Editing a minibinder against signal peptidase I

The target was signal peptidase I from Actinomycetota, possibly a single domain of this enzyme, which removes signal peptides from exported proteins. The site combined a hydrophobic helix, strands bearing both nonpolar and charged side chains, and neighbouring loops.

Target sequence: MRSSMGQPPSRDPQPRNESYPRGRRTPSAWIGLTSLLAVAGWTFLRHRPSRVAIEGPSMAPTLFPGDWVIVVAQRTYRRGAVVVVEHPGRPAYEIIKRLIGVPGDRVGERLLGPDEFWVEGEGPASTDSRHFGPVTRAELKARAIFVYRPRERRGVIR

Starting binder, 67 residues: ESFPPRVFRKFLDFIFGPGVPADDDGDPPDDRADRVRRTRLPDLTPAEAALFLFFFFLYFFFDDFFQ

Here is the predicted structure of the unmutated complex.
């Protein structure tokens, strides 16, 4: 037989003449909000975001010198994405171009092989795949997704 | 600054870049204008990342404060 329970005190002598400050939510609401923020933070980190300042005109009018952009790593880069690319002839030298072709695409007379990606700048005097040929998947480092500065140019990169 | 929140300082360094401007185009001049340098996200625990993301949303919501 279960023993009888000790009853907690049923009376609260708290006076009622104080106004209750309303600075806190219930514990359940705080746990839910905290969990949501933790998931958002974890999701953000897994994309390994980086910040880039645009200095050259090769992506005008999509990106202008003085633009500050957020770039993220992706497993697969799709045709039309603006990508950060390691220059094939200069290790650790990164440039930003538009991904024009992916494996299996035909770019001009060239059919791209399984590890061949074609990148081109949009502005004047771009040095890109028209000059150094296709790049490999290993050389595609990130996708530029968002201009955050200056404010008048803030937006998603298409 | 004696004791700013560590995460807020990491956020400011990320958004505004490291304090190291690249030397000017004294190196290979033909391609320097196209070069980008990435400022990587600092190492963060998941809890720090949540706070970092909160600061990121505050930056966009109160951008006049940061200008």

Every structure and binding outcome here was computed, not measured. Below, target residues are labelled as such, and all others belong to the binder.

1. R35Q/A49E/F60K changed loop residue R35, which lay against target Y93, and two helix 3 residues: A49, against target L45, and F60, against target F146, Y148 and R154. The variant came out far behind the start in the prediction. No reliable complex emerged. New charges beside nonpolar surfaces may have been costly, though the edits were not separated.

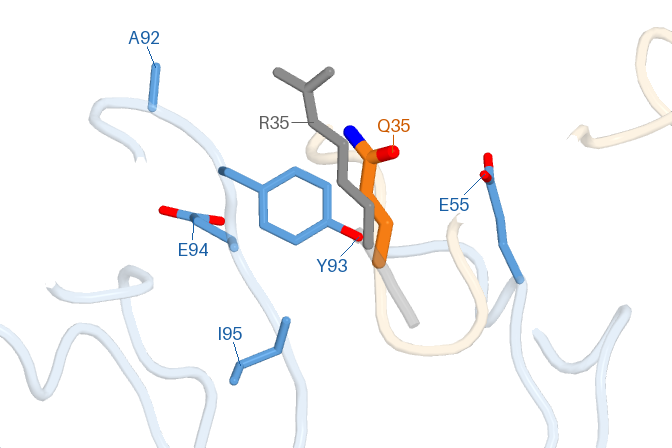
R35Q near target Y93 and E94, with the old side chain gray, the new one orange and target residues blue. Each close-up shows one of several predicted models, with close polar atoms joined by dashes; the text counts only contacts that most of the models share.

2. P28M/P46A/D63Y replaced prolines touching target R90 and W42, respectively, and a loop aspartate salt-bridged to target R151 and R154. The predicted effect was negative. M28 still reached target R90, but A46 had no stable partner and Y63 only rested against target R154. Removing the proline from helix 3 may have contributed.

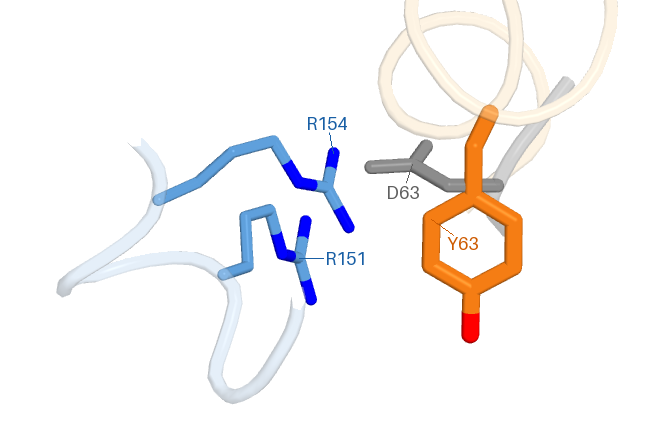
D63Y with target R151 and R154.

3. F14Y/R38M altered F14 in helix 1, which contacted target P49, S50, R51 and I70, and loop residue R38, which lay along target S50, V52 and V71 and paired with target E94. The pair was predicted to be strongly deleterious. The binder could not be placed reliably, perhaps because methionine cannot form the salt bridge or the added hydroxyl fitted poorly.

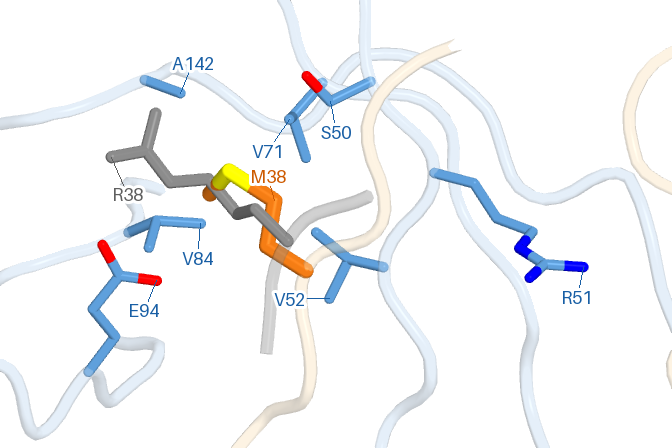
R38M among target S50, V52, V71 and E94.

4. D31Y/L44V/D63E changed D31 in helix 2, which bonded to target R90 and Y93, loop residue L44, which grazed target L45, and the salt-bridging D63. The predicted effect was large and negative. With no dependable complex, the cause stayed uncertain, although tyrosine would add bulk and remove the charge facing target R90.

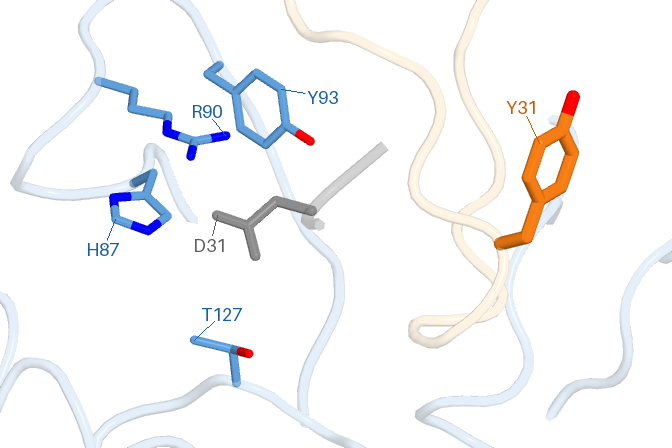
D31Y, laid onto the earlier pose, near target R90 and Y93.

5. G17T added a side chain to a loop glycine that only brushed target R51. It was predicted to be neutral and was not kept. T17 made a backbone hydrogen bond to target R51, a gain possibly offset by packing lost elsewhere.

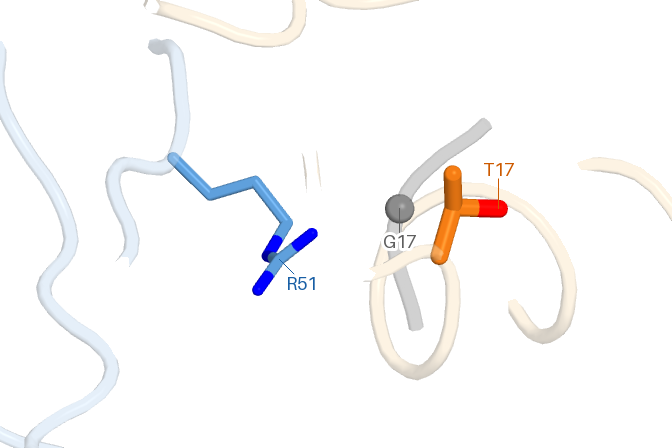
G17T beside target R51.

6. G19P stiffened the same loop at a position without a lasting target contact. The variant came out level with the start in the prediction and was set aside. P19 met target A53, but F14, F16 and L41 each lost packing, which may have cancelled any benefit.

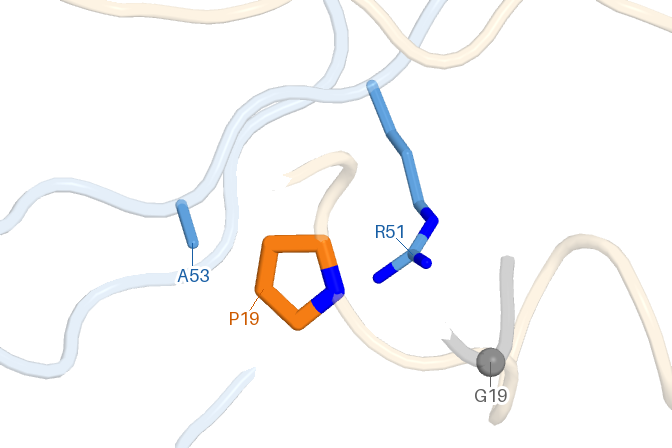
G19P near target R51 and A53, with the old binder laid onto the new pose.

7. T39E/A50G changed loop residue T39, paired backbone to backbone with target R51, and A50 in helix 3, which had no steady partner. The predicted effect was positive, making this the running best. E39 kept the backbone bond and added a salt bridge to target R51, while G50 skimmed target L37 and G41. Charge pairing was a plausible reason, but neither edit was tested alone.

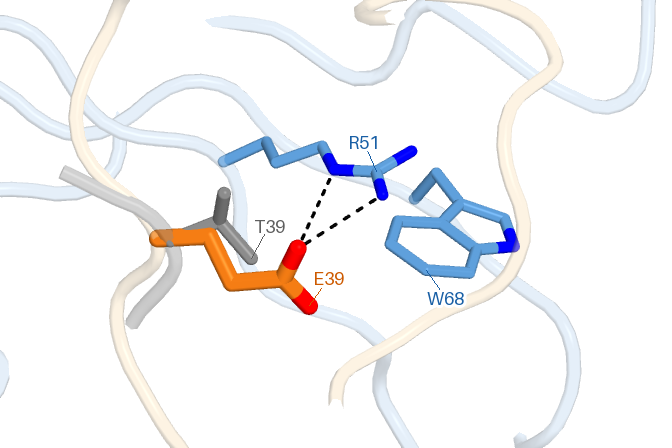
T39E with target R51 and W68.

8. R37A trimmed a loop arginine in marginal contact with target R51 and V52. It was predicted to be neutral, and the running best stood. Contacts were unchanged, suggesting that the long side chain contributed little.

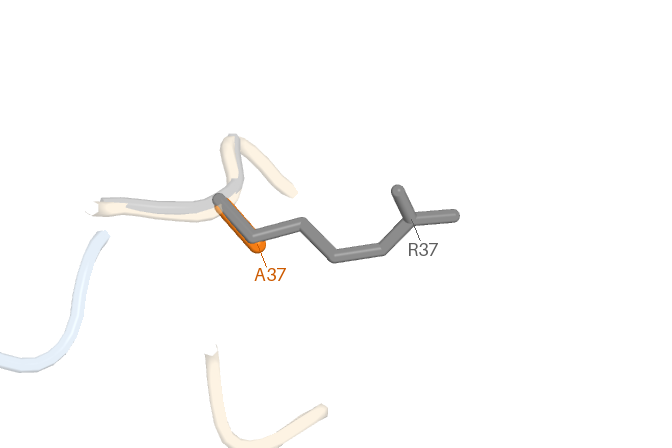
R37A, with no target residue close enough to draw.

9. F16D put an acid in helix 1, where phenylalanine had grazed target R149. The variant came out about even in the prediction and was not retained. D16 formed a salt bridge with target R149, and I15 gained backbone hydrogen bonds. These additions did not explain the unchanged outcome.

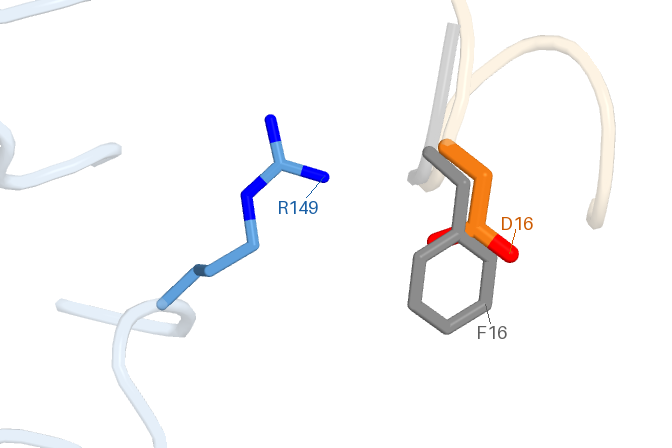
F16D beside target R149.

10. F14I/L53I/F60L reshaped three hydrophobic residues: F14, against target R51 and I70; L53 in helix 3, against target A40 and F44; and F60, against target F146 and R154. Together they were predicted to be severely deleterious. No credible binding arrangement remained, suggesting that side-chain shape mattered as well as hydrophobicity.

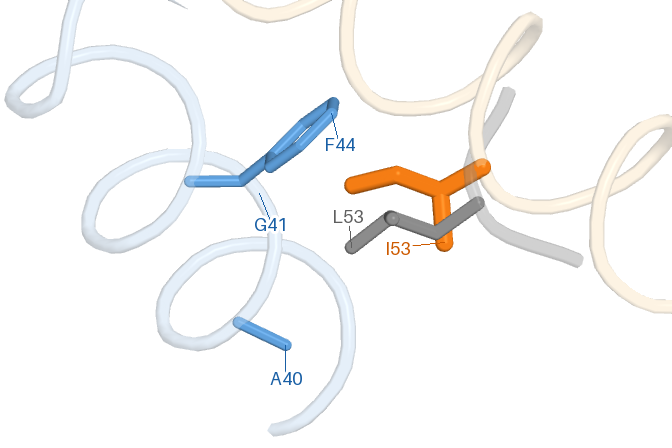
L53I, overlaid on the earlier pose, near target A40, G41 and F44.

11. R35E/V36T/Y59K changed R35, beside target Y93; loop residue V36, nestled among target V52, E94, I95 and I96; and Y59 in helix 3, hydrogen-bonded to the backbone of target Y148. This variant came out far behind in the prediction. Its placement was unreliable. A hydroxyl in the valine's largely nonpolar surroundings was one possible cause, and charge reversal at position 35 another.

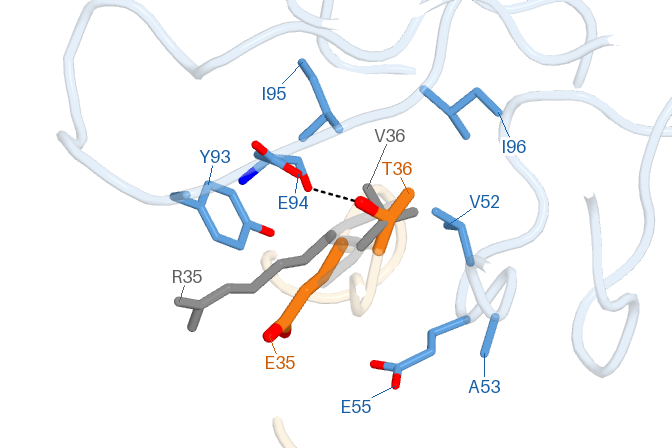
V36T and R35E near target V52, Y93, E94 and I96.

12. F60L alone shrank the helix 3 side chain lying against target F146 and R154. It was predicted to be beneficial and joined the running best. L60 preserved both contacts and the backbone hydrogen bond to target R154, so the contacts did not explain the gain. Leucine may simply have fitted better. The result pointed to F14I, L53I or the combination as the problem in variant 10.

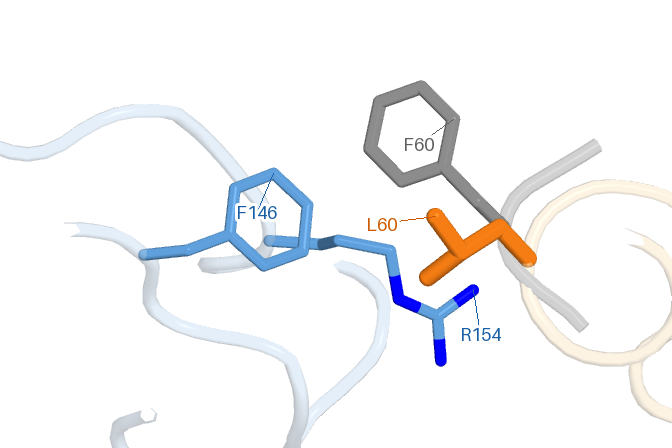
F60L with target F146 and R154.

13. G17T/G19P/D63P replaced G17, now backbone-bonded to target R51; G19, lightly touching target R51 and W68; and D63, salt-bridged to target R151 and R154. The variant came out ahead in the prediction, and all three edits were carried forward. T17 kept the bond, P19 settled against target R51, V52, A53 and W68, and F14 gained contacts with target I70 and Y148. P63 touched target R151 but lost both salt bridges. A stiffer, better-packed loop may have helped, although each glycine edit alone had been neutral in the starting design.

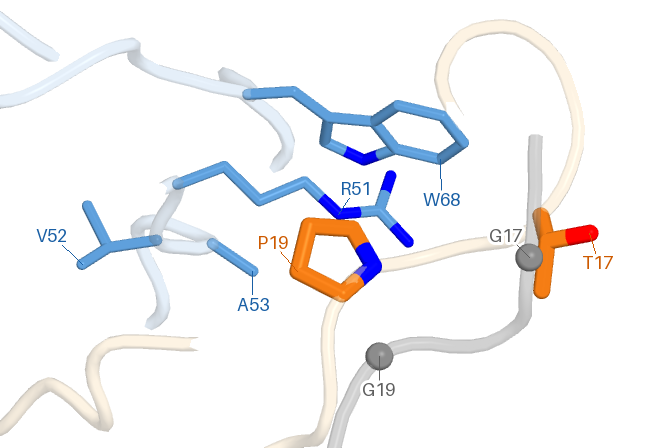
G19P and G17T with target R51, V52, A53 and W68.

14. I15V/D30H changed I15 in helix 1, which leaned on target Y148 and bonded to target R149, and D30 in helix 2, which scarcely reached target T127. The predicted effect was neutral, and neither edit was kept. V15 lost the packing but retained the backbone hydrogen bond, while H30 stayed peripheral. Isoleucine's extra carbon therefore seemed dispensable.

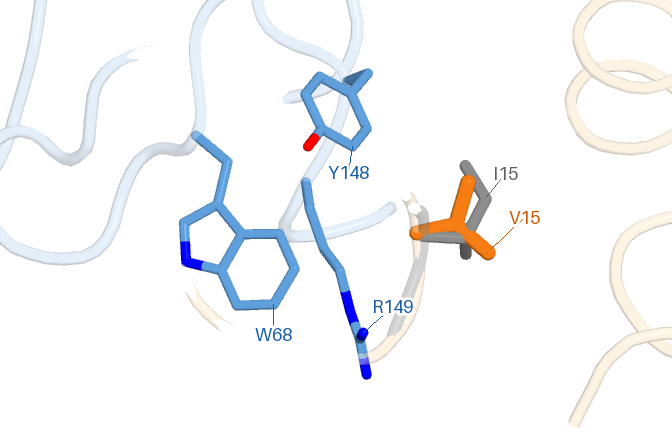
I15V near target W68, Y148 and R149.

15. P18D/D34F/P46I altered loop residue P18, against target W68; D34 in helix 2, hydrogen-bonded to the backbone of target G56; and P46, against target A38 and W42. The variant came out behind in the prediction. D18 and I46 kept those partners, whereas F34 lay against target G56 and P57 without the hydrogen bond. Losing that polar contact, or the rigidity of either proline, could have been responsible.

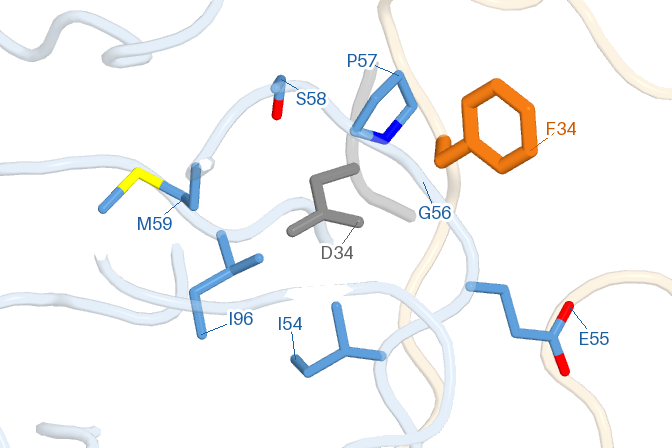
D34F near target G56, P57 and S58.

16. F3A/F16H/A33R changed F3 in helix 1, which had no steady contact; F16, which brushed target W68 and R149; and A33 in helix 2, which grazed target I95 and K97. The predicted effect was positive, and the variant became the running best. A3 and H16 gained no contacts, while R33 formed a backbone-to-backbone hydrogen bond with target G56. Helix 2 may have seated better, but that bond does not require arginine, and no edit was isolated.

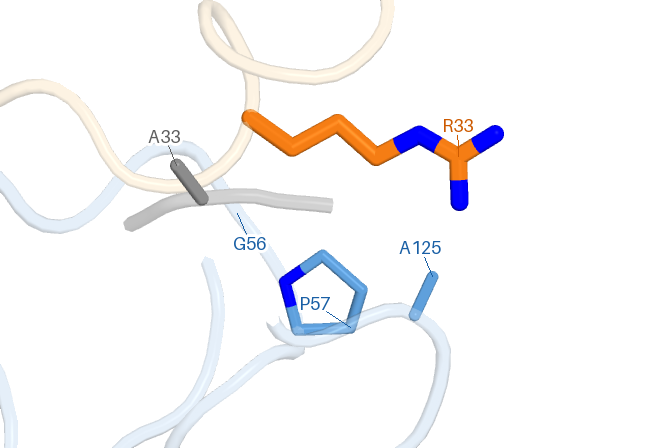
A33R near target G56, P57 and A125, with the old binder laid onto the new pose.

17. I15E/D31N/P63A replaced I15, in contact with target Y148 and R149; D31, backbone-bonded to target Y93; and P63, against target R151. The set was predicted to be strongly deleterious. No trustworthy complex was obtained. A charge beside target Y148, or loss of the acid at position 31 as in variant 4, might have been the cause.

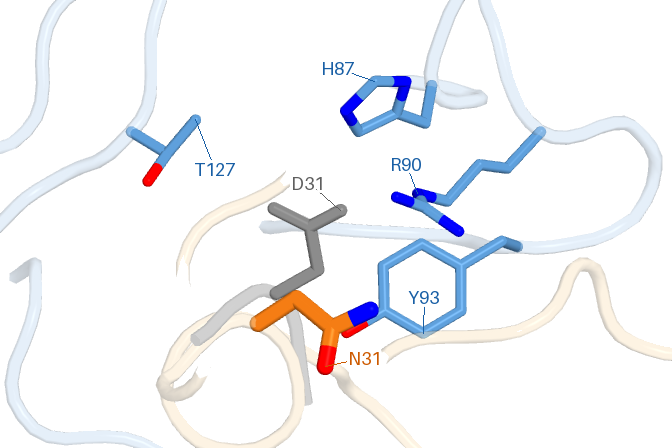
D31N near target H87, R90 and Y93.

Variant 16 was the overall best, carrying F3A/F16H/G17T/G19P/A33R/T39E/A50G/F60L/D63P. It came out far ahead of the start in the prediction, with a confidently modelled interface.

Final binder: ESAPPRVFRKFLDFIHTPPVPADDDGDPPDDRRDRVRRERLPDLTPAEAGLFLFFFFLYLFFPDFFQ

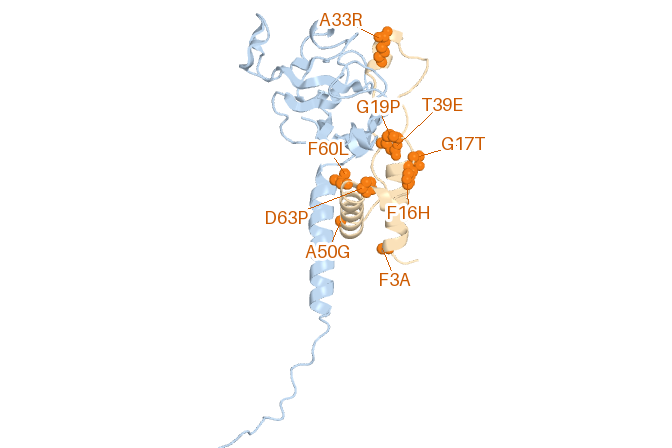
The final complex, with the target pale blue, the binder pale orange and side chains that differ from the start as orange spheres.

The predictions favored a central loop that pairs its backbone with the target's strands, with nonpolar V36 against target V52 and I96, basic R38 opposite target E94, and acidic E39 opposite target R51. Nearby, they favored keeping small acids: D31 by target Y93, and D34 by target S58 and K97. Hydrophobic packing came from F14 on target I70 and Y148, P19 on target A53 and W68, P46 and L53 on the target helix, and L60 on target F146. Leucine at position 60 was the only gain isolated to one edit.

The predictions disfavored variants that put charged or polar groups at hydrophobic positions 14, 15, 36, 49 or 60, placed isoleucine at 14 and 53, or removed D31, D34 or R38, though all of that evidence came from combined edits. Positions 16, 30 and 37 tolerated the changes tried, and an added salt bridge was not by itself enough to improve predicted binding.